The target was the bacterial ATP-dependent dethiobiotin synthetase BioD.

Target sequence: MSGFFITGTDTGVGKTFFTKGLASALRQRGMRVGVMKPVETGCGPPEKRHPADALTLATAAGNDFDLACICPYQFEAPLAPEVAAHLEGQKIDSQVIVSAYQTISSQCDITLVEGAGGLMVPISHSYTMADLASDLQAPLLLVIDSKLGAVNHTLLTLETAASHNLEVRGYVLNQVSPEADLASETNAELLSRHTDIPCLGAISWSPVPDHDQTEIINNAIDWNMLLGSERQDLLDRFANRRGHTT

Starting nanobody, numbered sequentially along the chain: EVQLQASGGGFVQPGGSLRLSCAASGYISPDEPIGWFRQAPGKEREFVSAITGGEEPKTYYADSVKGRFTISRDNSKNTVYLQMNSLRAEDTATYYCAPVDADSSFSLYSWYEYWGQGTQVTVSS

In silico complex, binder last:
């Protein structure tokens, strides 16, 4: 496998926060990391495009690739991808996205692809984010926020992934606010009882942004579970980096 | 389980007007962007119009309806409206409203599950 497809259950900065932190943590360990946000909406007019998620990811991955390759589709309206594309008289061509992924991933140790919305969000007529994840052959990483109702959304997402024969490598519990509550702790317990999909870790909320994000991800993620089945070569480099041979 | 219910459809002559309403069965954030869609029998759903949330909402229209339809929202009534003027035969369809935020939890489900039954608009002489 050459990458992961990051999807999430709900709103907020959970997917981009996680993808940014994961990219930064991998890069800190000497990996060449690719990132993509294949479709971003709400980017403003063509003369003043600002794909905020794609730019955030690009910076975290070291700015090694053109933004047009990281984010091939940027649309003005802050609406679902198919709607935003329609408003500009465009259709999203999945082959453009697949080609950009191949270009990036061929030059990287690992590529992280952040989806827009959930798995059933249409990109074009009869083509969803789930179809894209399948065409990229990228295992899913599911980001779960800590709010009430997240368990139901998670189980539905897992059923959708299963019905599309998508591998879910695991889920990450992301605390998106300082009000860690009983629902967050209960969510972890309920999920462990209702799915065999592994929990890759739990990310605590932090009021301090930049440096703490990377360290939070470094300490929270089960790297062996994330990479050990297919990318032991990367794990071996982690052990050398952590042990510091010099 | 929030459902969006469209209402206000009916039979009108070409050139006539109708006003559709979209109301939530439960709470929906005034920041949630809401869209109108339509579907004629045997055709794919078609985007009609959308309105964003917040203090300065922005409006969007498909080219086929621009200048004839006006979308608005009244957050005090938790309702989105579609004013349809200068109606044509090709506007005949079932009209639906749905959330259209790319990052919404609604993206985990088929959009159709949130659209309710819709409201029929028939334009014929």
């Amino acid at each position: 496998m050459s990458g992961f497809f990051i999807t999430g259950t709900d709103t907020g900065v959970g997917k981009t926060f996680f993808t940014k932190g994961l990219a930064s943590a991998l890069r800190q360990r000497g990996m060449r990391v690719g990132v993509m946000k294949p479709v971003e909406t709400g980017c403003g007019p063509p003369e003043k495009r600002h794909p905020a998620d794609a730019l955030t990811l690009a910076t975290a991955a070291g700015n090694d690739f053109d933004l047009a390759c990281i984010c091939p589709y940027q649309f003005e309206a802050p609406l679902a991808p198919e709607v935003a594309a329609h408003l500009e008289g465009q259709k999203i061509d999945s082959q453009v996205i697949v080609s950009a992924y191949q270009t990036i991933s061929s030059q990287c140790d690992i590529t992280l692809v952040e989806g827009a919305g959930g798995l059933m969000v249409p990109i074009s007529h009869s083509y969803t984010m789930a179809d894209l994840a399948s065409d990229l052959q990228a295992p899913l990483l599911l980001v779960i926020d800590s709010k009430l109702g997240a368990v139901n959304h998670t189980l539905l997402t897992l059923e959708t992934a299963a019905s599309h024969n998508l591998e879910v490598r695991g889920y990450v519990l992301n605390q998106v606010s300082p009000e860690a509550d009983l629902a967050s702790e209960t969510n972890a317990e309920l999920l462990s009882r209702h799915t065999d999909i592994p929990c890759l870790g739990a990310i605590s909320w932090s009021p301090v942004p930049d440096h703490d994000q990377t360290e939070i991800i470094n300490n929270a993620i089960d790297w062996n579970m994330l990479l050990g089945s297919e990318r032991q070569d990367l794990l071996d480099r982690f052990a050398n980096r952590r042990g510091h041979t010099t | 389980e929030v459902q969006l219910q469209a209402s206000g459809g009916g039979f009108v002559q070409p050139g006539g007007s109708l006003r559709l309403s979209c109301a939530a069965s439960g709470y929906i954030s005034p920041d949630e962007p809401i869209g109108w869609f339509r579907q004629a029998p045997g055709k794919e759903r078609e985007f009609v119009s959308a309105i964003t949330g917040g203090e300065e909402p922005k409006t969007y229209y498909a080219d086929s309806v621009k200048g004839r339809f006006t979308i608005s929202r009244d957050n005090s009534k938790n309702t989105v409206y579609l004013q349809m003027n200068s109606l044509r035969a090709e506007d005949t369809a079932t009209y639906y409203c749905a959330p259209v935020d790319a990052d919404s939890s609604f993206s985990l489900y088929s959009w159709y599950e949130y659209w309710g039954q819709g409201t029929q608009v028939t334009v014929s002489s």

All structures and binding outcomes here are computed predictions, with no experimental affinity data behind them.

The p.Ser105Ala variant was predicted to engage the target more strongly than the starting nanobody, and it became the reference. Ser105, in the binder's CDR3, had only grazed target Thr9, Asp10 and His153, whereas alanine packed against Asp10. Binder Ala102 also gained contact with target Leu79, while binder Leu108 left Thr9 and His153. The hydroxyl had made no hydrogen bond to the target, so removing it may have let the loop settle without burying an unpaired polar group.

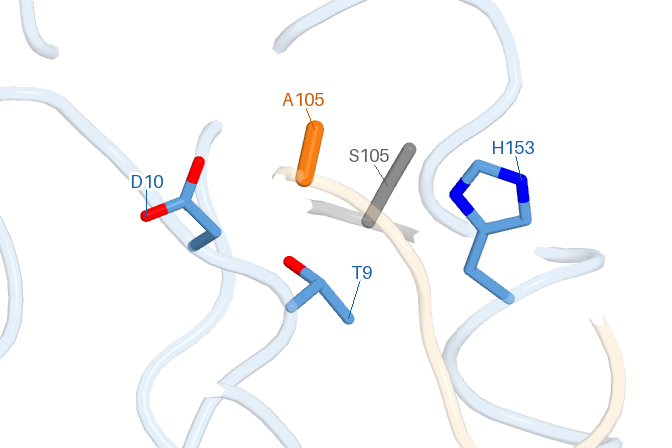
The p.Ser105Ala site beside target Thr9, Asp10 and His153, with the old side chain gray, the new one orange and target residues blue. The close-ups each come from a single predicted structure, whose polar contacts are dashed; the description keeps to bonds found in a majority of the models.

For p.Ala102Lys/p.Tyr109Ser, predicted affinity rose, and both CDR3 mutations were carried forward. Ala102 had rested on target Leu79; lysine lay against Pro78 and hydrogen-bonded to the Thr41 backbone, as suits a long chain with a donor at its tip. Position 109 exchanged target Leu156 for His125. The pose shifted, bringing binder Asp103 against target Asp10 and Thr11, with a hydrogen bond to the Thr11 backbone. Binder Ala105 lost Asp10, and binder Trp111 lost target Pro122. Neither mutation could be credited alone.

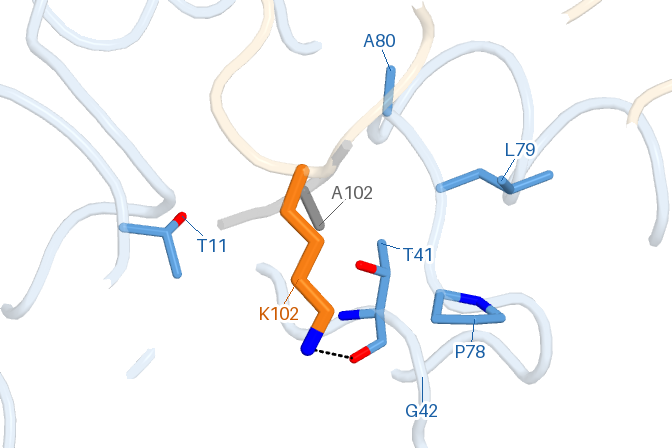
The p.Ala102Lys site with target Thr11, Thr41, Gly42, Pro78, Leu79 and Ala80.

Following p.Asp101Gly/p.Ser107Gly, the binder was modelled to bind more strongly, making this the new reference. Asp101 had brushed target Leu79 and Ala80, while glycine formed a main-chain hydrogen bond with Ala80. Position 107 gave up a hydrogen bond to target Glu82 and kept only a light touch on Pro122. Binder Asp103 left target Asp10 and bonded to the Gly117 backbone, and binder Phe106 lost target Val83. The glycines may together have freed CDR3 to approach the target's main chain.

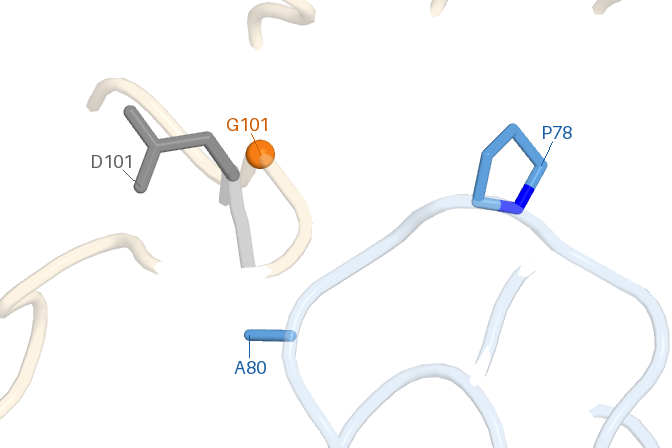
The p.Asp101Gly site with target Pro78 and Ala80.

Under p.Pro33Ile/p.Asp103Arg/p.Leu108Ile/p.Tyr112Lys, predicted affinity went down sharply, and the reference stayed. In the reference, CDR1 Pro33 sat on target Leu79, and Asp103 lay against target Thr11 and Gly117, bonding to the latter's backbone. Binder Leu108 and Tyr112 had no consistent contacts. The variant could not be placed reliably. Charge reversal at 103 was a plausible cause, but the other mutations confounded it.

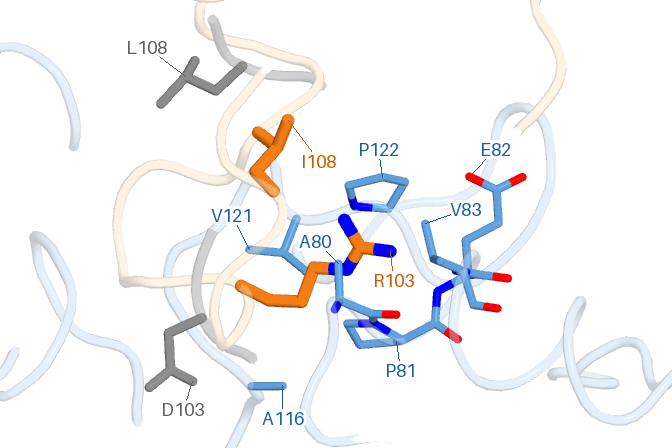
The p.Asp103Arg and p.Leu108Ile sites, with the variant laid onto the reference pose, near target Ala80 to Val83, Ala116, Val121 and Pro122.

The p.Val100Tyr variant was predicted to engage the target far less strongly than the reference and was dropped. Binder Val100 had shared a backbone hydrogen bond with target Ala80; with tyrosine, no dependable pose emerged. Tyrosine has the same main-chain groups, so its large ring probably lacked room where the two backbones met.

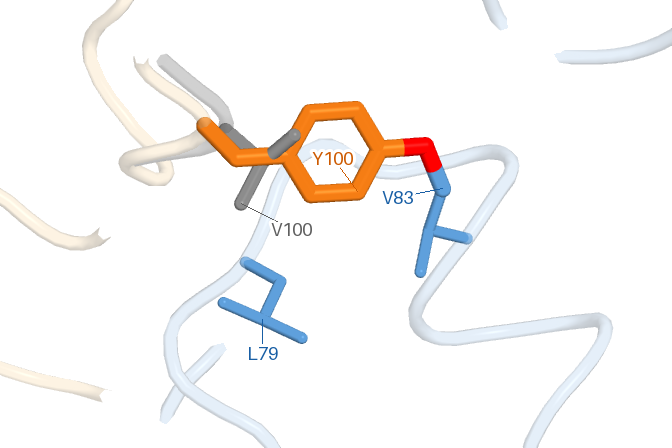
The p.Val100Tyr site with target Leu79 and Val83.

For p.Asp103Thr, predicted affinity fell steeply, leaving the reference unchanged. This single mutation replaced the binder residue seated against target Thr11 and Gly117, and the model no longer settled on a pose. A carboxylate readily accepts hydrogen bonds from backbone amides, and a neutral, branched threonine was apparently no substitute.

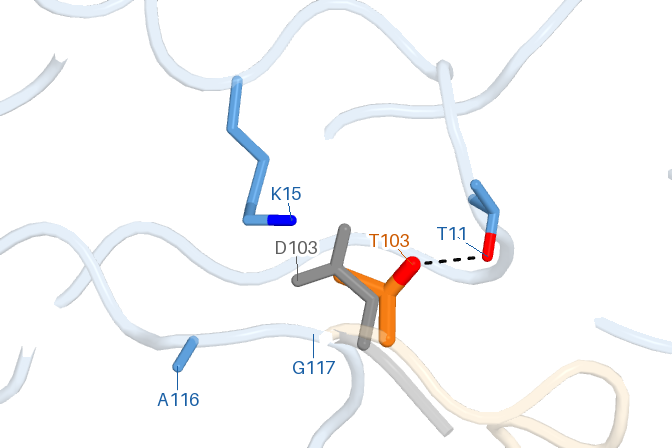
The p.Asp103Thr site with target Thr11, Lys15, Ala116 and Gly117.

Following p.Lys102Arg/p.Asp103Ala, the binder was expected to bind much more weakly, and neither mutation was kept. Its placement was too uncertain to show whether arginine preserved the packing of Lys102 on target Pro78. Arginine retained the charge, whereas alanine lacked any side-chain group able to bond to target Gly117, making position 103 the likelier cause.

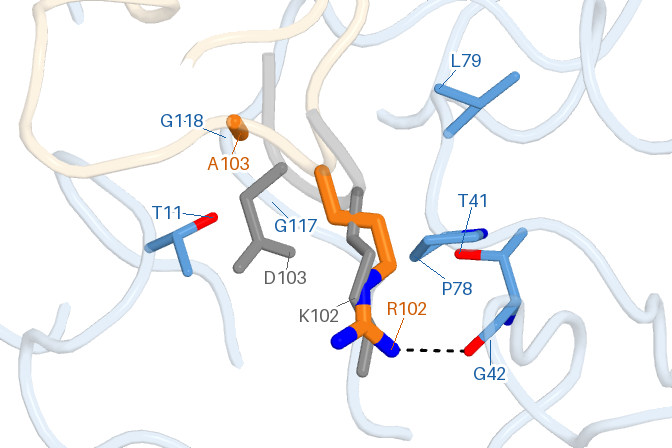
The p.Lys102Arg and p.Asp103Ala sites with target Thr11, Thr41, Gly42, Pro78, Leu79, Gly117 and Gly118.

Under p.Gly101Leu/p.Asp103Glu/p.Gly107Leu/p.Leu108Ile, modelled affinity dropped heavily, and the design was set aside without a credible pose. Leucines replaced the glycines that bonded to target Ala80 and skimmed Pro122, possibly crowding the loop, while binder Leu108 had no regular contact to lose. Keeping a negative charge at 103 was not enough in this combination, although glutamate was not tested alone.

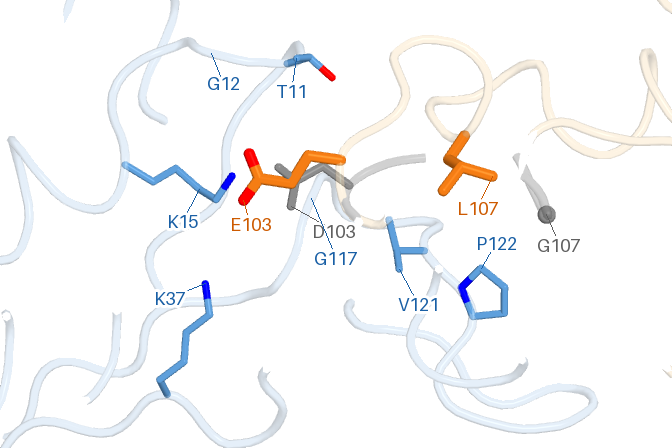
The p.Asp103Glu and p.Gly107Leu sites with target Thr11, Gly12, Lys15, Lys37, Gly117, Val121 and Pro122.

The p.Asp103Leu/p.Ser104Asn variant was computed to engage the target far less strongly than the reference, which was retained. No reliable complex was obtained. Binder Ser104 had only brushed target Val121, so the greater cost probably lay at 103, where leucine resembled aspartate in shape but could not supply its hydrogen bond to target Gly117.

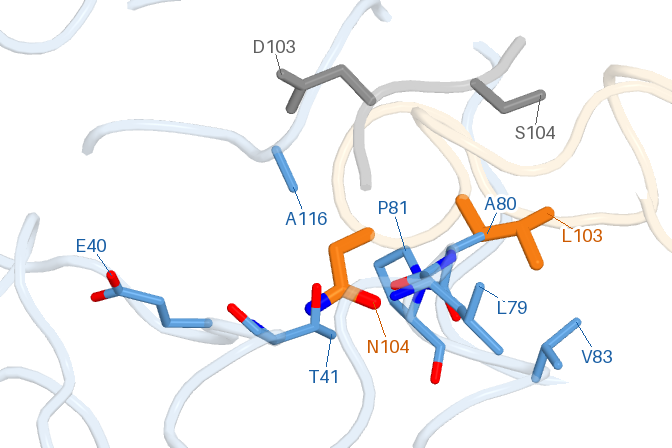
The p.Ser104Asn and p.Asp103Leu sites, with the variant laid onto the reference pose, near target Glu40, Thr41, Leu79 to Pro81, Val83 and Ala116.

For p.Gly101Lys/p.Lys102Leu/p.Asp103Ile/p.Ser104Leu, predicted affinity fell a long way, and nothing was carried forward. This rewrote the CDR3 stretch that bonded to target Ala80 and Gly117, lay on Pro78 and Thr11, and grazed Val121. The pose became indeterminate. Bulky, mostly nonpolar side chains presumably suited a site built on backbone hydrogen bonds poorly, though their effects could not be separated.

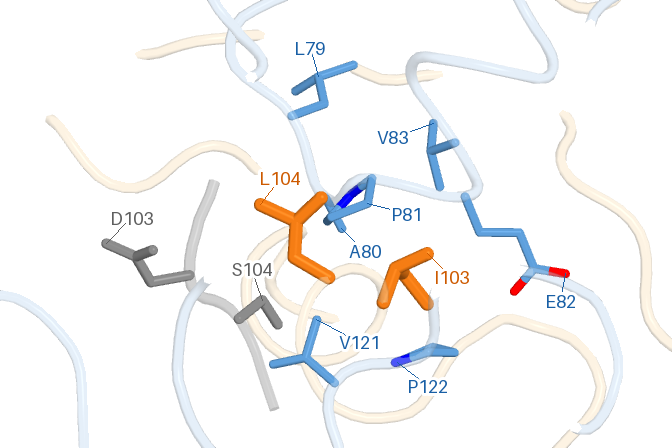
The p.Asp103Ile and p.Ser104Leu sites, with the variant laid onto the reference pose, near target Leu79 to Val83, Val121 and Pro122.

Following p.Asp103Lys/p.Ser104Asn, predicted binding was much weaker, and the reference stood. Again there was no trustworthy pose. Beyond altering the marginal contact of binder Ser104 with target Val121, the design put a long, positive donor where a short, negative acceptor had met target Thr11 and Gly117, a likely mismatch.

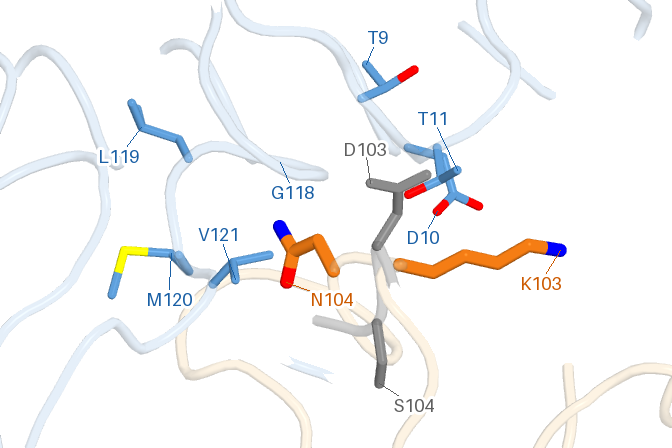
The p.Asp103Lys and p.Ser104Asn sites with target Thr9 to Thr11 and Gly118 to Val121.

Under p.Val100Thr/p.Ser104Glu, predicted affinity went down markedly, and both mutations were discarded. Threonine, close to valine in size, kept the backbone bond to target Ala80. Position 104 moved from the edge of target Val121 to glancing contacts with Thr11, Gly117 and Gly118. In the shifted pose, binder Lys102 gained packing on target Thr41, but binder Asp103 lost its hold on Thr11 and Gly117. The new carboxylate may have displaced its neighbor, although a contribution from threonine could not be excluded.

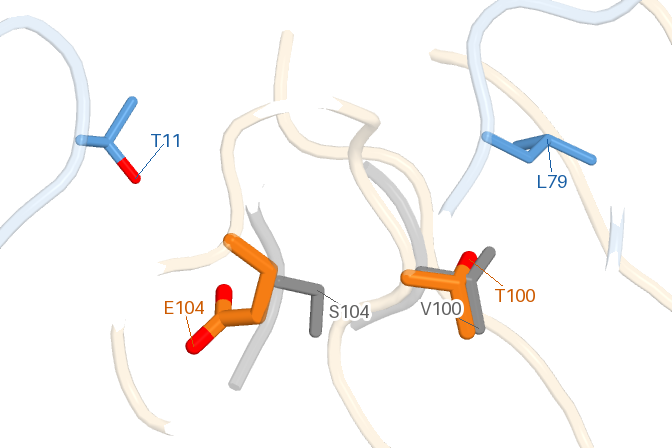
The p.Ser104Glu and p.Val100Thr sites with target Thr11 and Leu79.

The p.Thr52His/p.Val100Tyr/p.Gly101Val/p.Leu108Met variant was predicted to engage the target far less strongly than the reference and was not pursued. CDR2 Thr52 had lightly touched target Pro78 and Leu79, and binder Leu108 had no lasting contact. The design, which yielded no convincing pose, enlarged both residues bonded to target Ala80. Tyrosine at 100 had already been damaging alone and could have accounted for the loss.

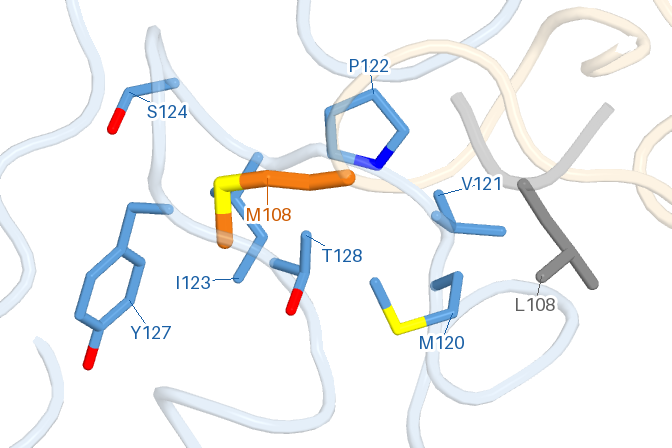
The p.Leu108Met site, with the variant laid onto the reference pose, near target Met120 to Ser124, Tyr127 and Thr128.

For p.Asp103Ala, computed affinity fell sharply, so aspartate stayed. Trimming the side chain that met target Thr11 and Gly117 was enough to leave the binder without a secure pose. Since alanine added no bulk, this suggested that the carboxylate itself mattered, consistent with every other replacement at 103.

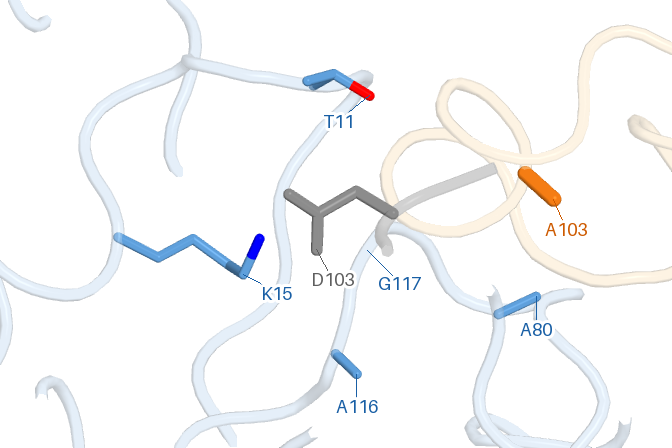
The p.Asp103Ala site, with the variant laid onto the reference pose, near target Thr11, Lys15, Ala80, Ala116 and Gly117.

Following p.Ile28Leu/p.Glu55Asp/p.Phe106Val/p.Glu113Asp, the binder was predicted to bind more strongly, and it became the reference. Positions 28 in CDR1, 55 in CDR2 and 113 in CDR3 had no persistent target contact before or after. Binder Phe106 had skimmed target Pro122, and the smaller valine lightly touched both Pro122 and Ala80. These contacts did not explain the gain or single out a mutation.

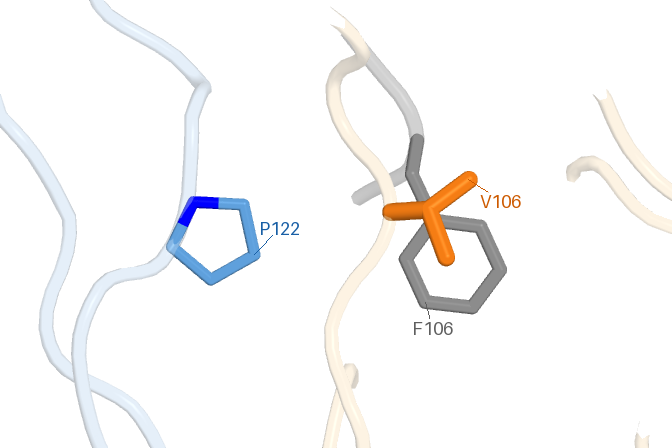
The p.Phe106Val site with target Pro122.

Under p.Ser104Thr/p.Trp111Ile, predicted affinity held about steady, and the reference was kept. Threonine grazed target Ala80 and Val121 just as serine had, and neither residue at binder position 111 made regular contact. Both positions appeared peripheral enough to tolerate these mutations.

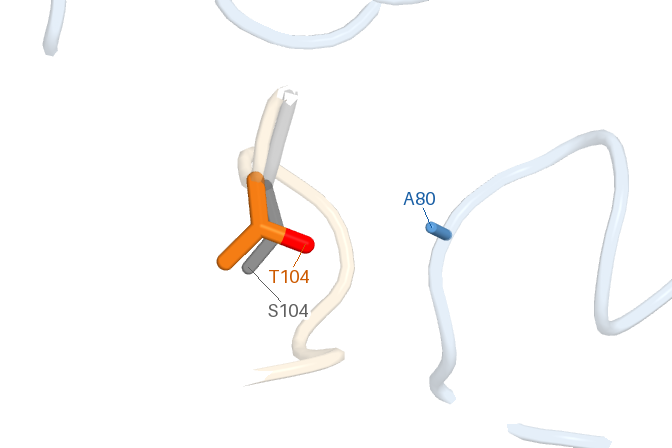
The p.Ser104Thr site with target Ala80.

The p.Gly107Arg variant was modelled to engage the target far less strongly than the reference and was dropped. Binder Gly107 had lain lightly beside target Glu82 and Pro122, but arginine formed neither a salt bridge to Glu82 nor any other stable contact. Binder Gly101 lost its bond to target Ala80, and binder Asp103 lost both its bond and its packing with target Gly117. A large side chain here probably distorted the loop.

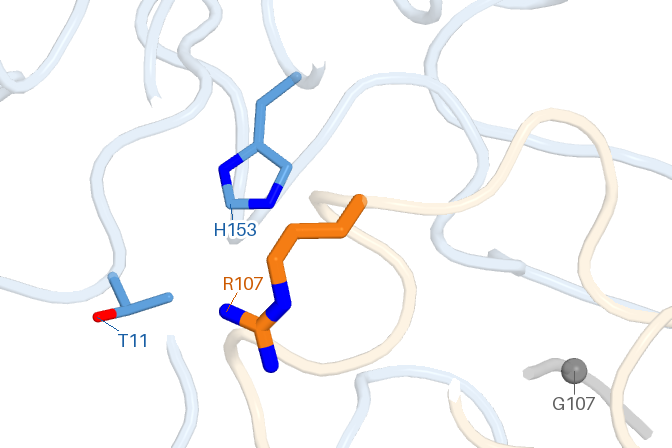
The p.Gly107Arg site, with the reference binder laid onto the new pose, near target Thr11 and His153.

The best design overall carried p.Ile28Leu/p.Glu55Asp/p.Asp101Gly/p.Ala102Lys/p.Ser105Ala/p.Phe106Val/p.Ser107Gly/p.Tyr109Ser/p.Glu113Asp. It was predicted to bind far better than the starting nanobody, with a confidently modelled interface.

Its sequence was: EVQLQASGGGFVQPGGSLRLSCAASGYLSPDEPIGWFRQAPGKEREFVSAITGGDEPKTYYADSVKGRFTISRDNSKNTVYLQMNSLRAEDTATYYCAPVGKDSAVGLSSWYDYWGQGTQVTVSS

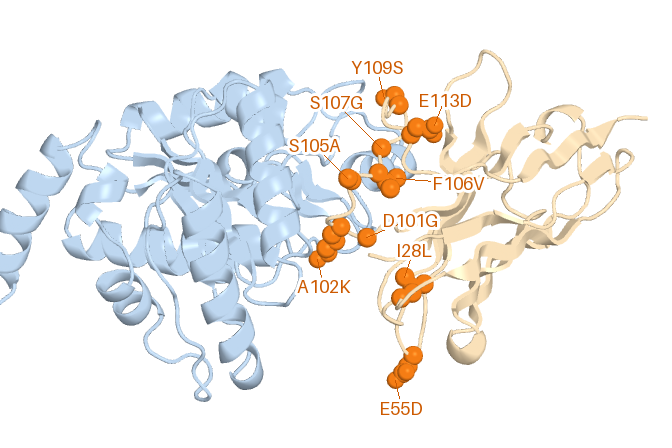
The whole final complex, with the target pale blue, the binder pale orange and side chains that differ from the start as orange spheres.

The predictions favored a CDR3 that reached the target's backbone. Binder Val100 and Gly101 bonded to the main chain of target Ala80, while binder Asp103 lay on target Thr11 and Gly117 and bonded to the Gly117 backbone. That called for a compact residue at 100, glycine at 101 and 107, and the short carboxylate at 103. Lysine at 102, against target Pro78, and small residues at 104 and 105 suited this arrangement.

Around it, the modelled interface relied on nonpolar and aromatic packing, some of it never varied. Framework Phe37 met target Val83, Phe47 covered Val83, His86 and Leu87, and Tyr60 lay on Ala77, Leu79 and Leu87, with CDR1 Pro33 also on Leu79. Binder Ala105 and Tyr112 rested on target Met120. Binder Leu108 packed on target Glu82 and His86 and bonded through its backbone to Glu82, while the small, polar Ser109 of the binder hydrogen-bonded to target His125.

The predictions most clearly disfavored replacing binder Asp103 or placing a large side chain at 100 or 107. Bulk at 101 and an added acid at 104 were also suspect, although those were tested only in combination.